Tuning a minibinder against a bacterial SET domain-containing protein

A glutamate sits on a helix near the start of this bacterial SET domain-containing protein, among leucines and other charged side chains. Our partner for this target is a helical minibinder of 66 residues.

Target sequence: MKTMDEKILELLNREMKEDLPNVEIRRSGIGQFNDGLDVFTLKKFKKGEVVIKYKLTTLSKDQLAGLPKNEKQFTHKRNGVIYYYPDPERHVNRSVSPNVYPDFKQGADIALRDIEKGEELSIQADIKEDFL

Starting binder: MSPEEIAEIIMSIAEKMKENGLSKEEAKEILKENGLDIEKLREISKKNPKLYRIVSILQVYMALVR

Backbone model:
């Protein structure tokens, strides 16, 4: 008796489970961003700890052209290489009171403070799209 | 075809591409057998918010399998 939304969540969480066992994608309790989804913690993280390590995919020009328009916002060009930011990074909602920040040098979301188990993650609301 | 039926077809294709190595061309053929293609799915997703996410997932899979 799974809904379409539940099936989508299972697919998304399956894709990231092997690399990021301490977070999961759930329906956001407050947000309407990212199709009403966000990333939640499954354990406590300390300030400065890596919460999400990006698994960046490189794209050819043809692959970029084939992406839906709404997915192109998750690409970033650096030194002539096109990177695509996969799940779960693209599901992290934006907030004026963020608990992680994206560190593009490390390719990771870093805890801005101690984050308790079960917290909804968020990044600064006015982050420039060039860093996504 | 209802949005739910379209979603089930798309989910089946996406799972096969992810787990069973279904090719981009095989995925296109399955869509065609159901009266669908990527352009039609894009138009349908504009009118059907429920389908937006799953159509995007399929488009991403098809773009990356190349």
């Amino acid at each position: 008796m799974k809904t379409m939304d539940e099936k989508i969540l299972e697919l998304l969480n399956r894709e990231m489970k092997e690399d990021l066992p301490n977070v999961e994608i759930r329906r956001s309790g407050i947000g309407q961003f990212n199709d009403g989804l966000d990333v939640f913690t499954l354990k406590k993280f300390k300030k400065g700890e890596v919460v999400i390590k990006y698994k960046l995919t490189t794209l050819s020009k043809d692959q970029l052209a084939g992406l839906p328009k709404n997915e192109k916002q998750f690409t970033h060009k650096r030194n002539g290489v096109i990177y695509y930011y996969p799940d779960p990074e693209r599901h992290v909602n934006r907030s004026v009171s963020p608990n992680v920040y994206p560190d593009f040098k490390q390719g990771a979301d870093i805890a801005l403070r101690d984050i308790e188990k079960g917290e909804e993650l968020s990044i600064q609301a006015d982050i420039k799209e060039d860093f996504l | 075809m209802s949005p739910e039926e379209i979603a089930e077809i798309i989910m089946s294709i996406a799972e096969k591409m992810k787990e069973n190595g279904l090719s981009k061309e095989e995925a296109k053929e399955i869509l065609k057998e159901n009266g669908l293609d990527i352009e039609k799915l894009r138009e349908i997703s504009k009118k059907n918010p429920k389908l937006y996410r799953i159509v995007s997932i399929l488009q991403v899979y098809m773009a990356l399998v190349r």

All structures and binding outcomes here are computed from modelled interfaces, and none is measured. Mutations are always in the binder, and each mutant is built on the baseline, the best design so far. The first baseline is the starting binder, which has no reliable placement on the target.

Mutant 1. Would Gln59 to Tyr be a step backward? Result: Yes, predicted binding worsens. An aromatic ring replaces an amide in helix 4, but neither version docks convincingly, so contacts cannot explain the loss.

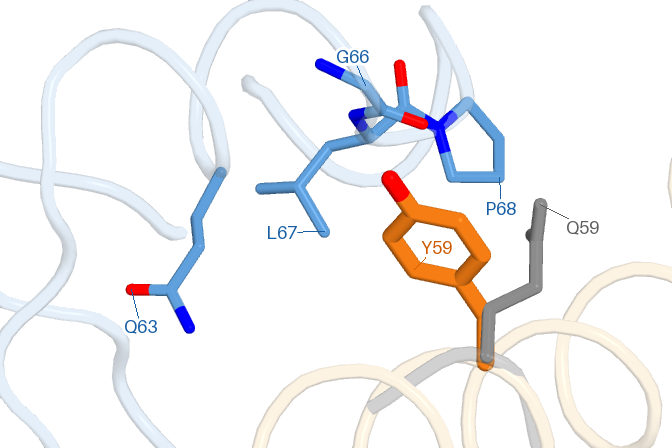
Gln59 to Tyr near target Gln63, Gly66, Leu67 and Pro68, with the old side chain gray, the new one orange and target residues blue. Dashes in these pictures mark polar contacts in a single prediction; some don't hold up in repeat predictions, and the text doesn't count them.

Mutant 2. Would Glu8 to Gln with Glu15 to His be worth keeping? Result: No, computed binding declines. Helix 1 sheds two negative charges, yet the binder's position stays uncertain and the cause unclear.

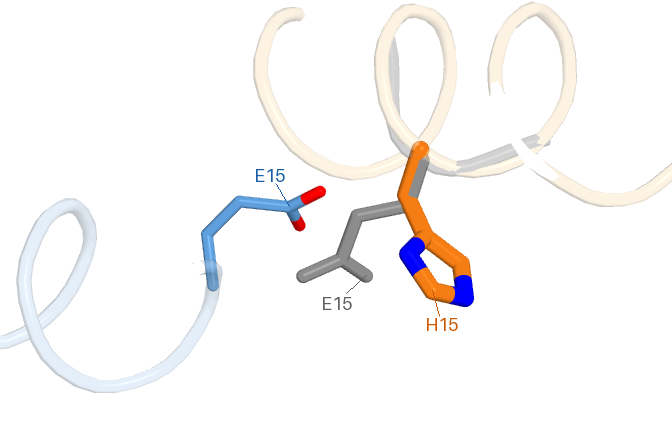
Binder Glu15 to His, with the target's Glu15.

Mutant 3. Does Ala63 to His give the target a stronger partner? Result: No, a weaker one is predicted. This puts a polar ring in helix 4, again without a trustworthy pose to interpret.

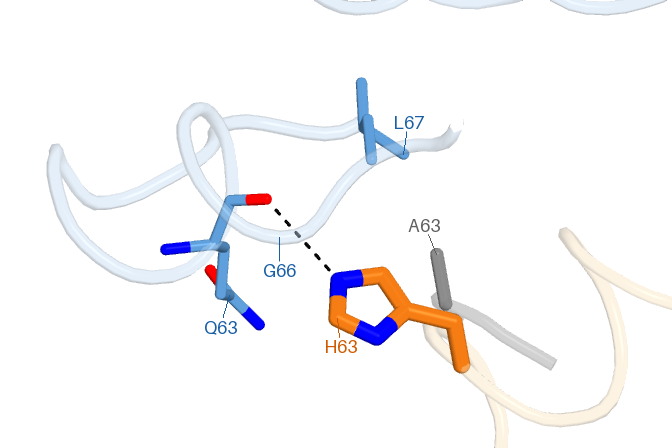
Ala63 to His, with target Gln63, Gly66 and Leu67.

Mutant 4. Which binds more tightly, the baseline or Glu19 to Asp with Val60 to Trp? Result: The baseline, by prediction. A shorter acid in helix 1 and a bulky ring in helix 4 leave the docking unresolved, and neither can be singled out.

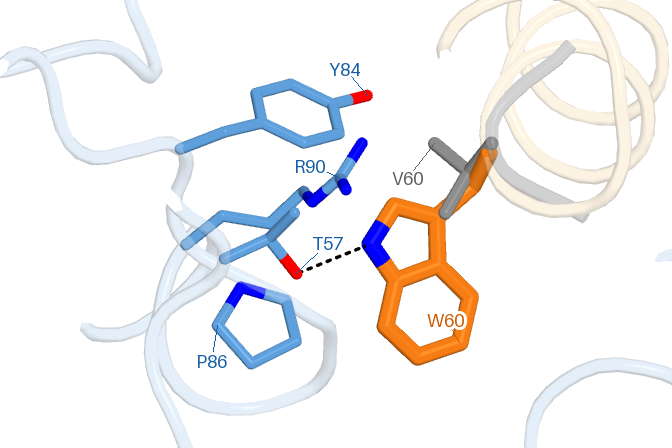
Val60 to Trp, with target Thr57, Tyr84, Pro86 and Arg90.

Mutant 5. Would Leu41 to Ala set the binder back? Result: No, it is a predicted step forward and becomes the baseline. The binder now takes a definite pose, although Ala41, in helix 3, makes no consistent target contact. The benefit may be indirect, perhaps through how the binder's helices fit together.

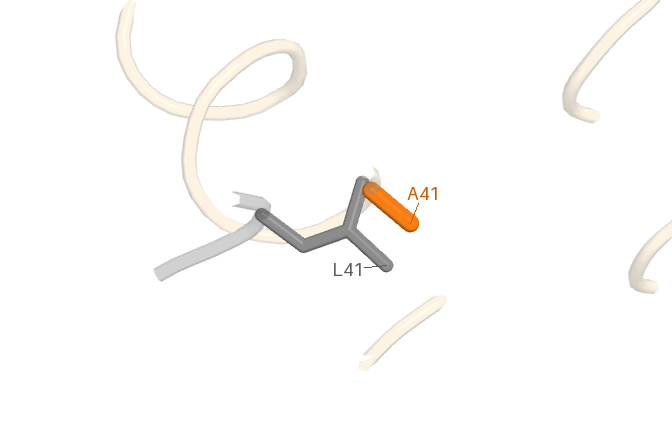
Leu41 to Ala, with no target residue close enough to draw.

Mutant 6. Is Ile54 to Phe with Ala63 to Trp worth adopting? Result: No, predicted binding falls sharply. In the baseline's helix 4, Ile54 rests against target Met4 and Ile8, and Ala63 against target Gly66 and Leu67. With both enlarged, the pose becomes unreliable, suggesting that at least one site lacks room for a ring.

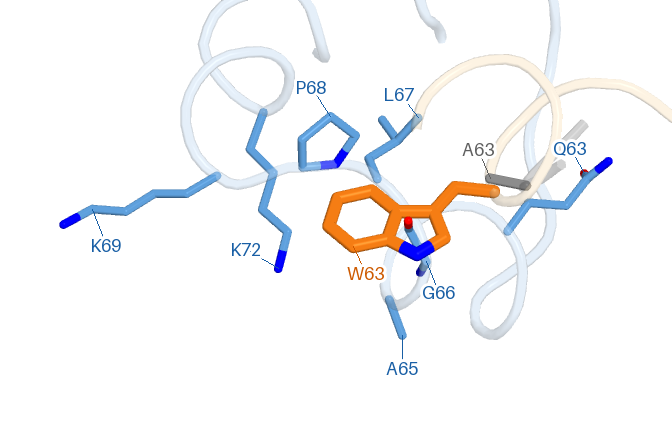
Ala63 to Trp amid target residues including Gly66, Leu67 and Pro68.

Mutant 7. Do Lys18 to His and Ile54 to Trp make a stronger partner? Result: No, a much weaker one in the model. Lys18, in helix 1, lay against target Glu15 and formed a salt bridge with target Glu18, which a mostly neutral histidine is unlikely to replace. The binder again loses its defined placement. Both mutants with a ring at 54 fare badly, though neither tests it alone.

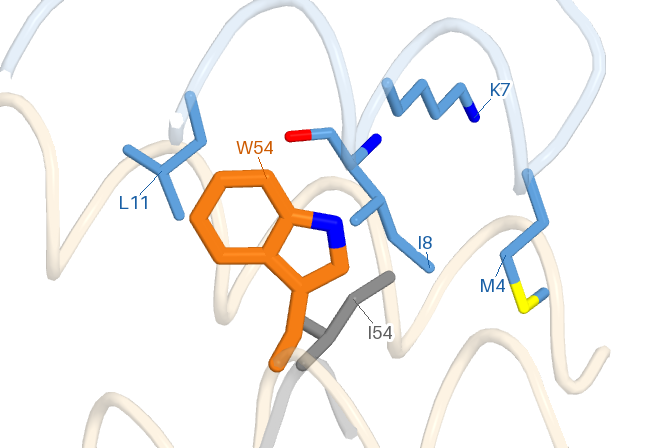
Ile54 to Trp, with target Met4, Lys7, Ile8 and Leu11.

Mutant 8. Compare Lys50 to Leu plus Ile57 to Lys with the baseline: which binds more tightly? Result: The mutant, by a wide predicted margin, so both mutations are carried forward. In helix 4, Lys50 paired with target Asp5; Leu50 gives up that salt bridge but nestles against target Asp5, Ile8 and Leu9. Ile57 only grazed target Leu11 and Leu12, whereas Lys57 bridges target Glu15 and Asp87. The pose shifts, bringing the start of helix 1 onto target Met4, Lys7 and Ile8. Each new side chain seems to match its surroundings, one greasy and one acidic, but the credit is shared.

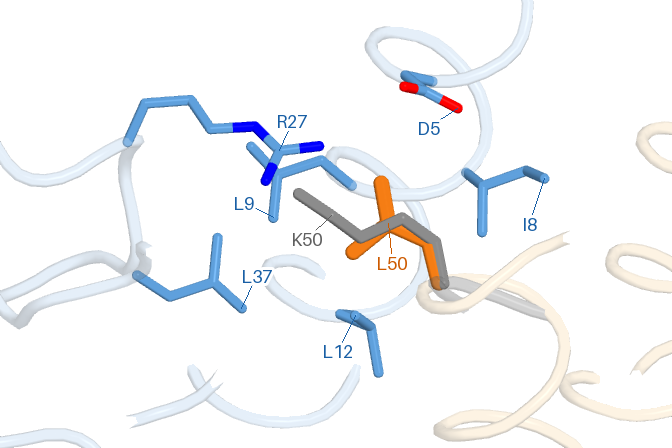
Lys50 to Leu, with target residues including Asp5, Ile8, Leu9 and Leu37.

Mutant 9. Would Met11 to Ile with Ala14 to Ile be a step backward? Result: No, predicted binding improves, and this becomes the baseline. In helix 1, Ile11 keeps methionine's contacts with target Leu11 and Glu15 but not Leu12. Ile14 reaches target Glu15, where alanine had no lasting contact. Elsewhere, Asn48 gains a hydrogen bond to target Asp5 and Arg53 a salt bridge to target Asp87. Binder Glu15 no longer crowds target Glu18, though Lys18 loses its bridge to that acid. The pair may seat the binder better overall.

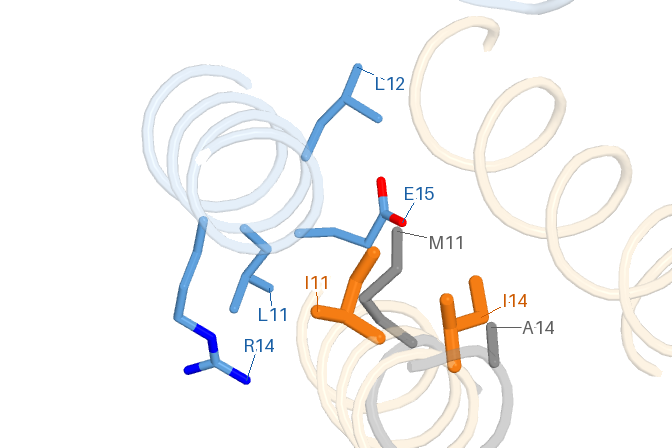
Met11 to Ile and Ala14 to Ile, with target Leu11, Leu12, Arg14 and Glu15.

Mutant 10. Would Ile14 to Ala with Lys24 to Ala be worth keeping? Result: No, modelled binding declines. Ala14 touches target Leu11 instead of Glu15, and helix 1 rearranges its contacts, with Glu4 leaving target Lys7. Position 24, in helix 2, stays clear of the target either way. Losing isoleucine's packing is a plausible cause, but is not isolated.

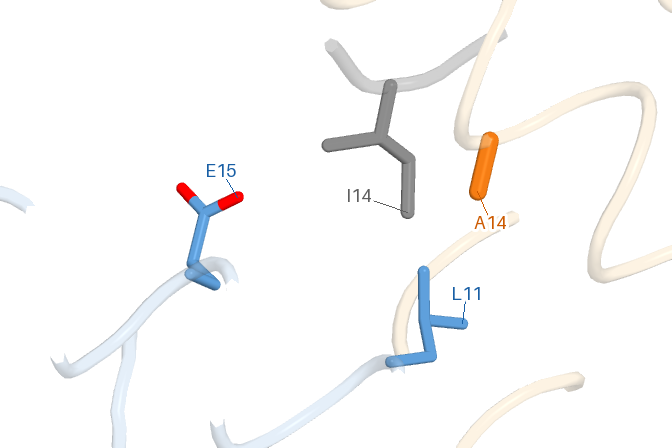
Ile14 to Ala, with target Leu11 and Glu15.

Mutant 11. Do Leu50 to Tyr and Tyr61 to Phe give the target a stronger partner? Result: No, a far weaker one is predicted. Tyr50 meets the same target residues as leucine: Asp5, Ile8, Leu9 and Leu37. Further along helix 4, Phe61 lacks the hydroxyl that hydrogen-bonded to target Glu15 and merely brushes it. That lost bond is the visible cost, although the ring at 50 may also fit less well.

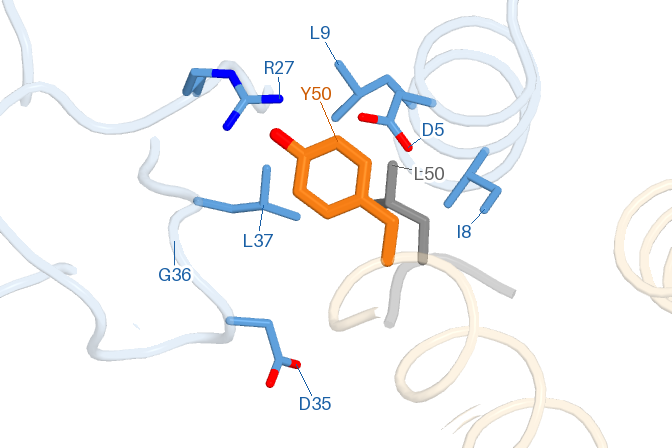
Leu50 to Tyr, with target residues including Asp5, Ile8, Leu9 and Leu37.

Mutant 12. Which holds the target more tightly, Asn48 to Asp or the baseline? Result: The baseline is expected to. Asn48, in the loop before helix 4, hydrogen-bonds to target Asp5. Aspartate has a similar shape but sets one negative charge beside another, so repulsion probably replaces attraction.

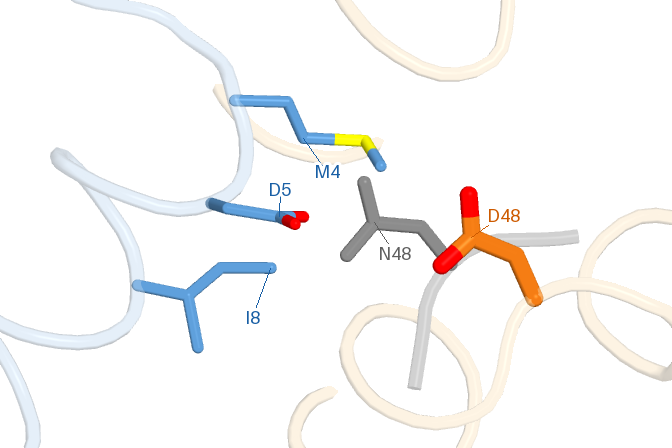
Asn48 to Asp, with target Met4, Asp5 and Ile8.

Mutant 13. Would Lys57 to Glu be a step backward? Result: Yes, a large one in the prediction. Lysine lay along target Leu12 and paired with target Glu15 and Asp87. Glutamate loses both bridges and sits close to the like charge of target Glu15, and the pose shifts. A new bridge to target Arg90 does not compensate. This single mutation argues strongly that the site prefers a positive charge.

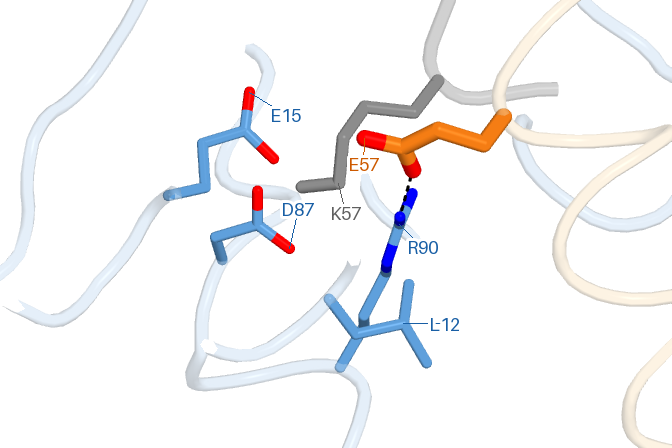
Lys57 to Glu, with target Leu12, Glu15, Asp87 and Arg90.

Mutant 14. Is Glu8 to Asp worth adopting? Result: No, predicted binding drops. Glu8 leans on target Leu11, while the shorter Asp8 forms a salt bridge with target Lys7. Binder Ile11 also leaves target Leu11, so the bridge may not repay the lost packing.

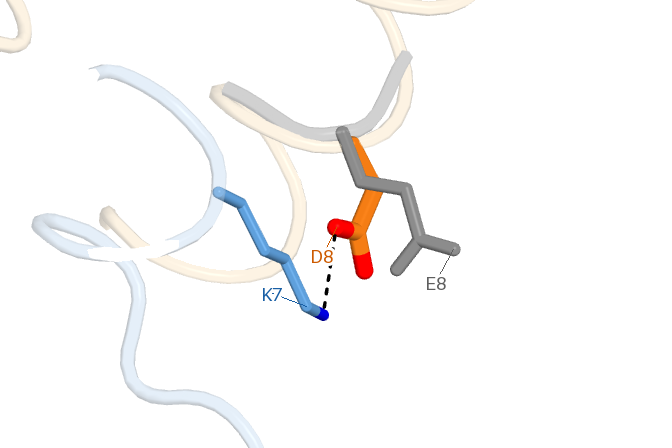
Glu8 to Asp, with target Lys7.

Mutant 15. Do Ile14 to Phe and Glu15 to Leu make a stronger partner? Result: No, computation gives a weaker one. Phe14 covers target Leu11 as well as Glu15. Leu15 lies against target Leu11 and Arg14 but cannot keep glutamate's salt bridge to that arginine. The added hydrophobic contact apparently fails to offset the lost charge pair and the rearranged helix 1 contacts.

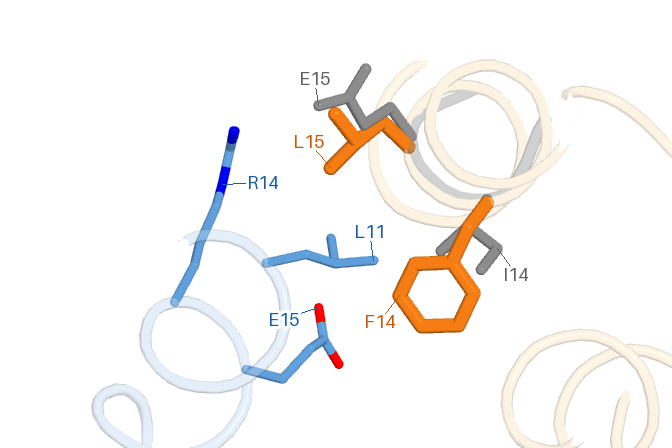
Ile14 to Phe and Glu15 to Leu, with target Leu11, Arg14 and Glu15.

Mutant 16. Compare Glu15 to Gln plus Lys57 to Arg with the baseline: which binds more tightly? Result: The baseline is predicted to. Arg57 keeps the bridges to target Glu15 and Asp87, but neutral Gln15 loses the one to target Arg14. Lys18 and Tyr61 also lose hydrogen bonds to target Glu15. Either the missing acid or the bulkier base could be responsible.

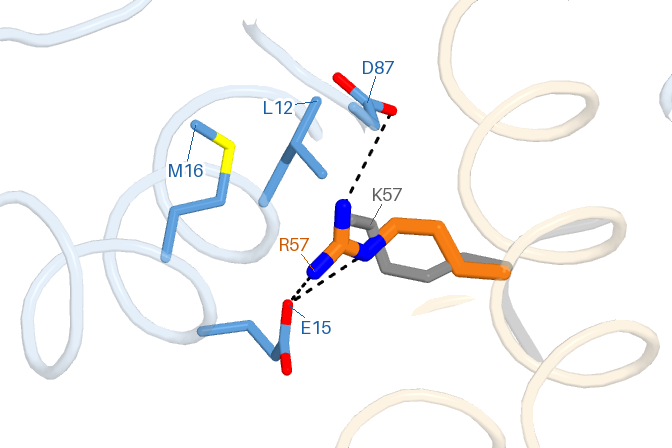
Lys57 to Arg, with target Leu12, Glu15, Met16 and Asp87.

The best design overall is mutant 9, predicted to bind far better than the start, with a confidently modelled interface. It carries Met11 to Ile, Ala14 to Ile, Leu41 to Ala, Lys50 to Leu and Ile57 to Lys.

Final binder: MSPEEIAEIIISIIEKMKENGLSKEEAKEILKENGLDIEKAREISKKNPLLYRIVSKLQVYMALVR

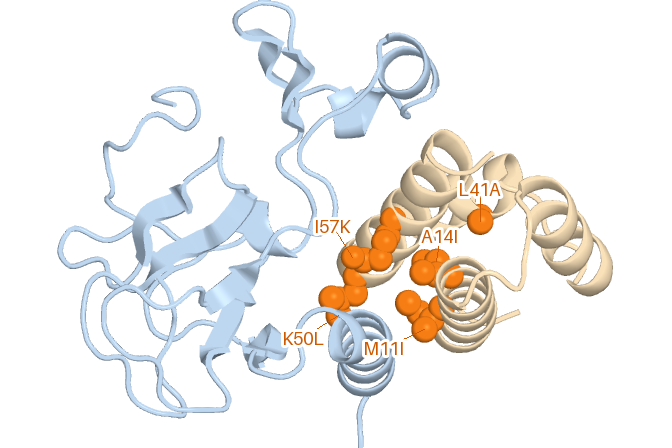
The final complex, with the target pale blue, the binder pale orange and side chains that differ from the start as orange spheres.

The predictions favor a binder whose helices 1 and 4 surround the target's Glu15. Lys57 pairs with it and with target Asp87, Tyr61 and Lys18 add polar bonds, and Ile11 and Ile14 pack against it. Nearby, the models prefer aliphatic side chains: Leu50 on target Ile8, Leu9 and Leu37, and Ile54 on target Leu12. They also favor a neutral hydrogen-bonding amide at 48 facing target Asp5, glutamate at 15 facing target Arg14, the longer acid at 8, and alanine at 41, away from the interface.

The clearest predicted things to avoid are acids at 48 and 57, beside the target's own acids. Rings at 14, 50, 54 and 63, and loss of the hydroxyl at 61, also look unfavorable, though most of that evidence comes from paired mutations.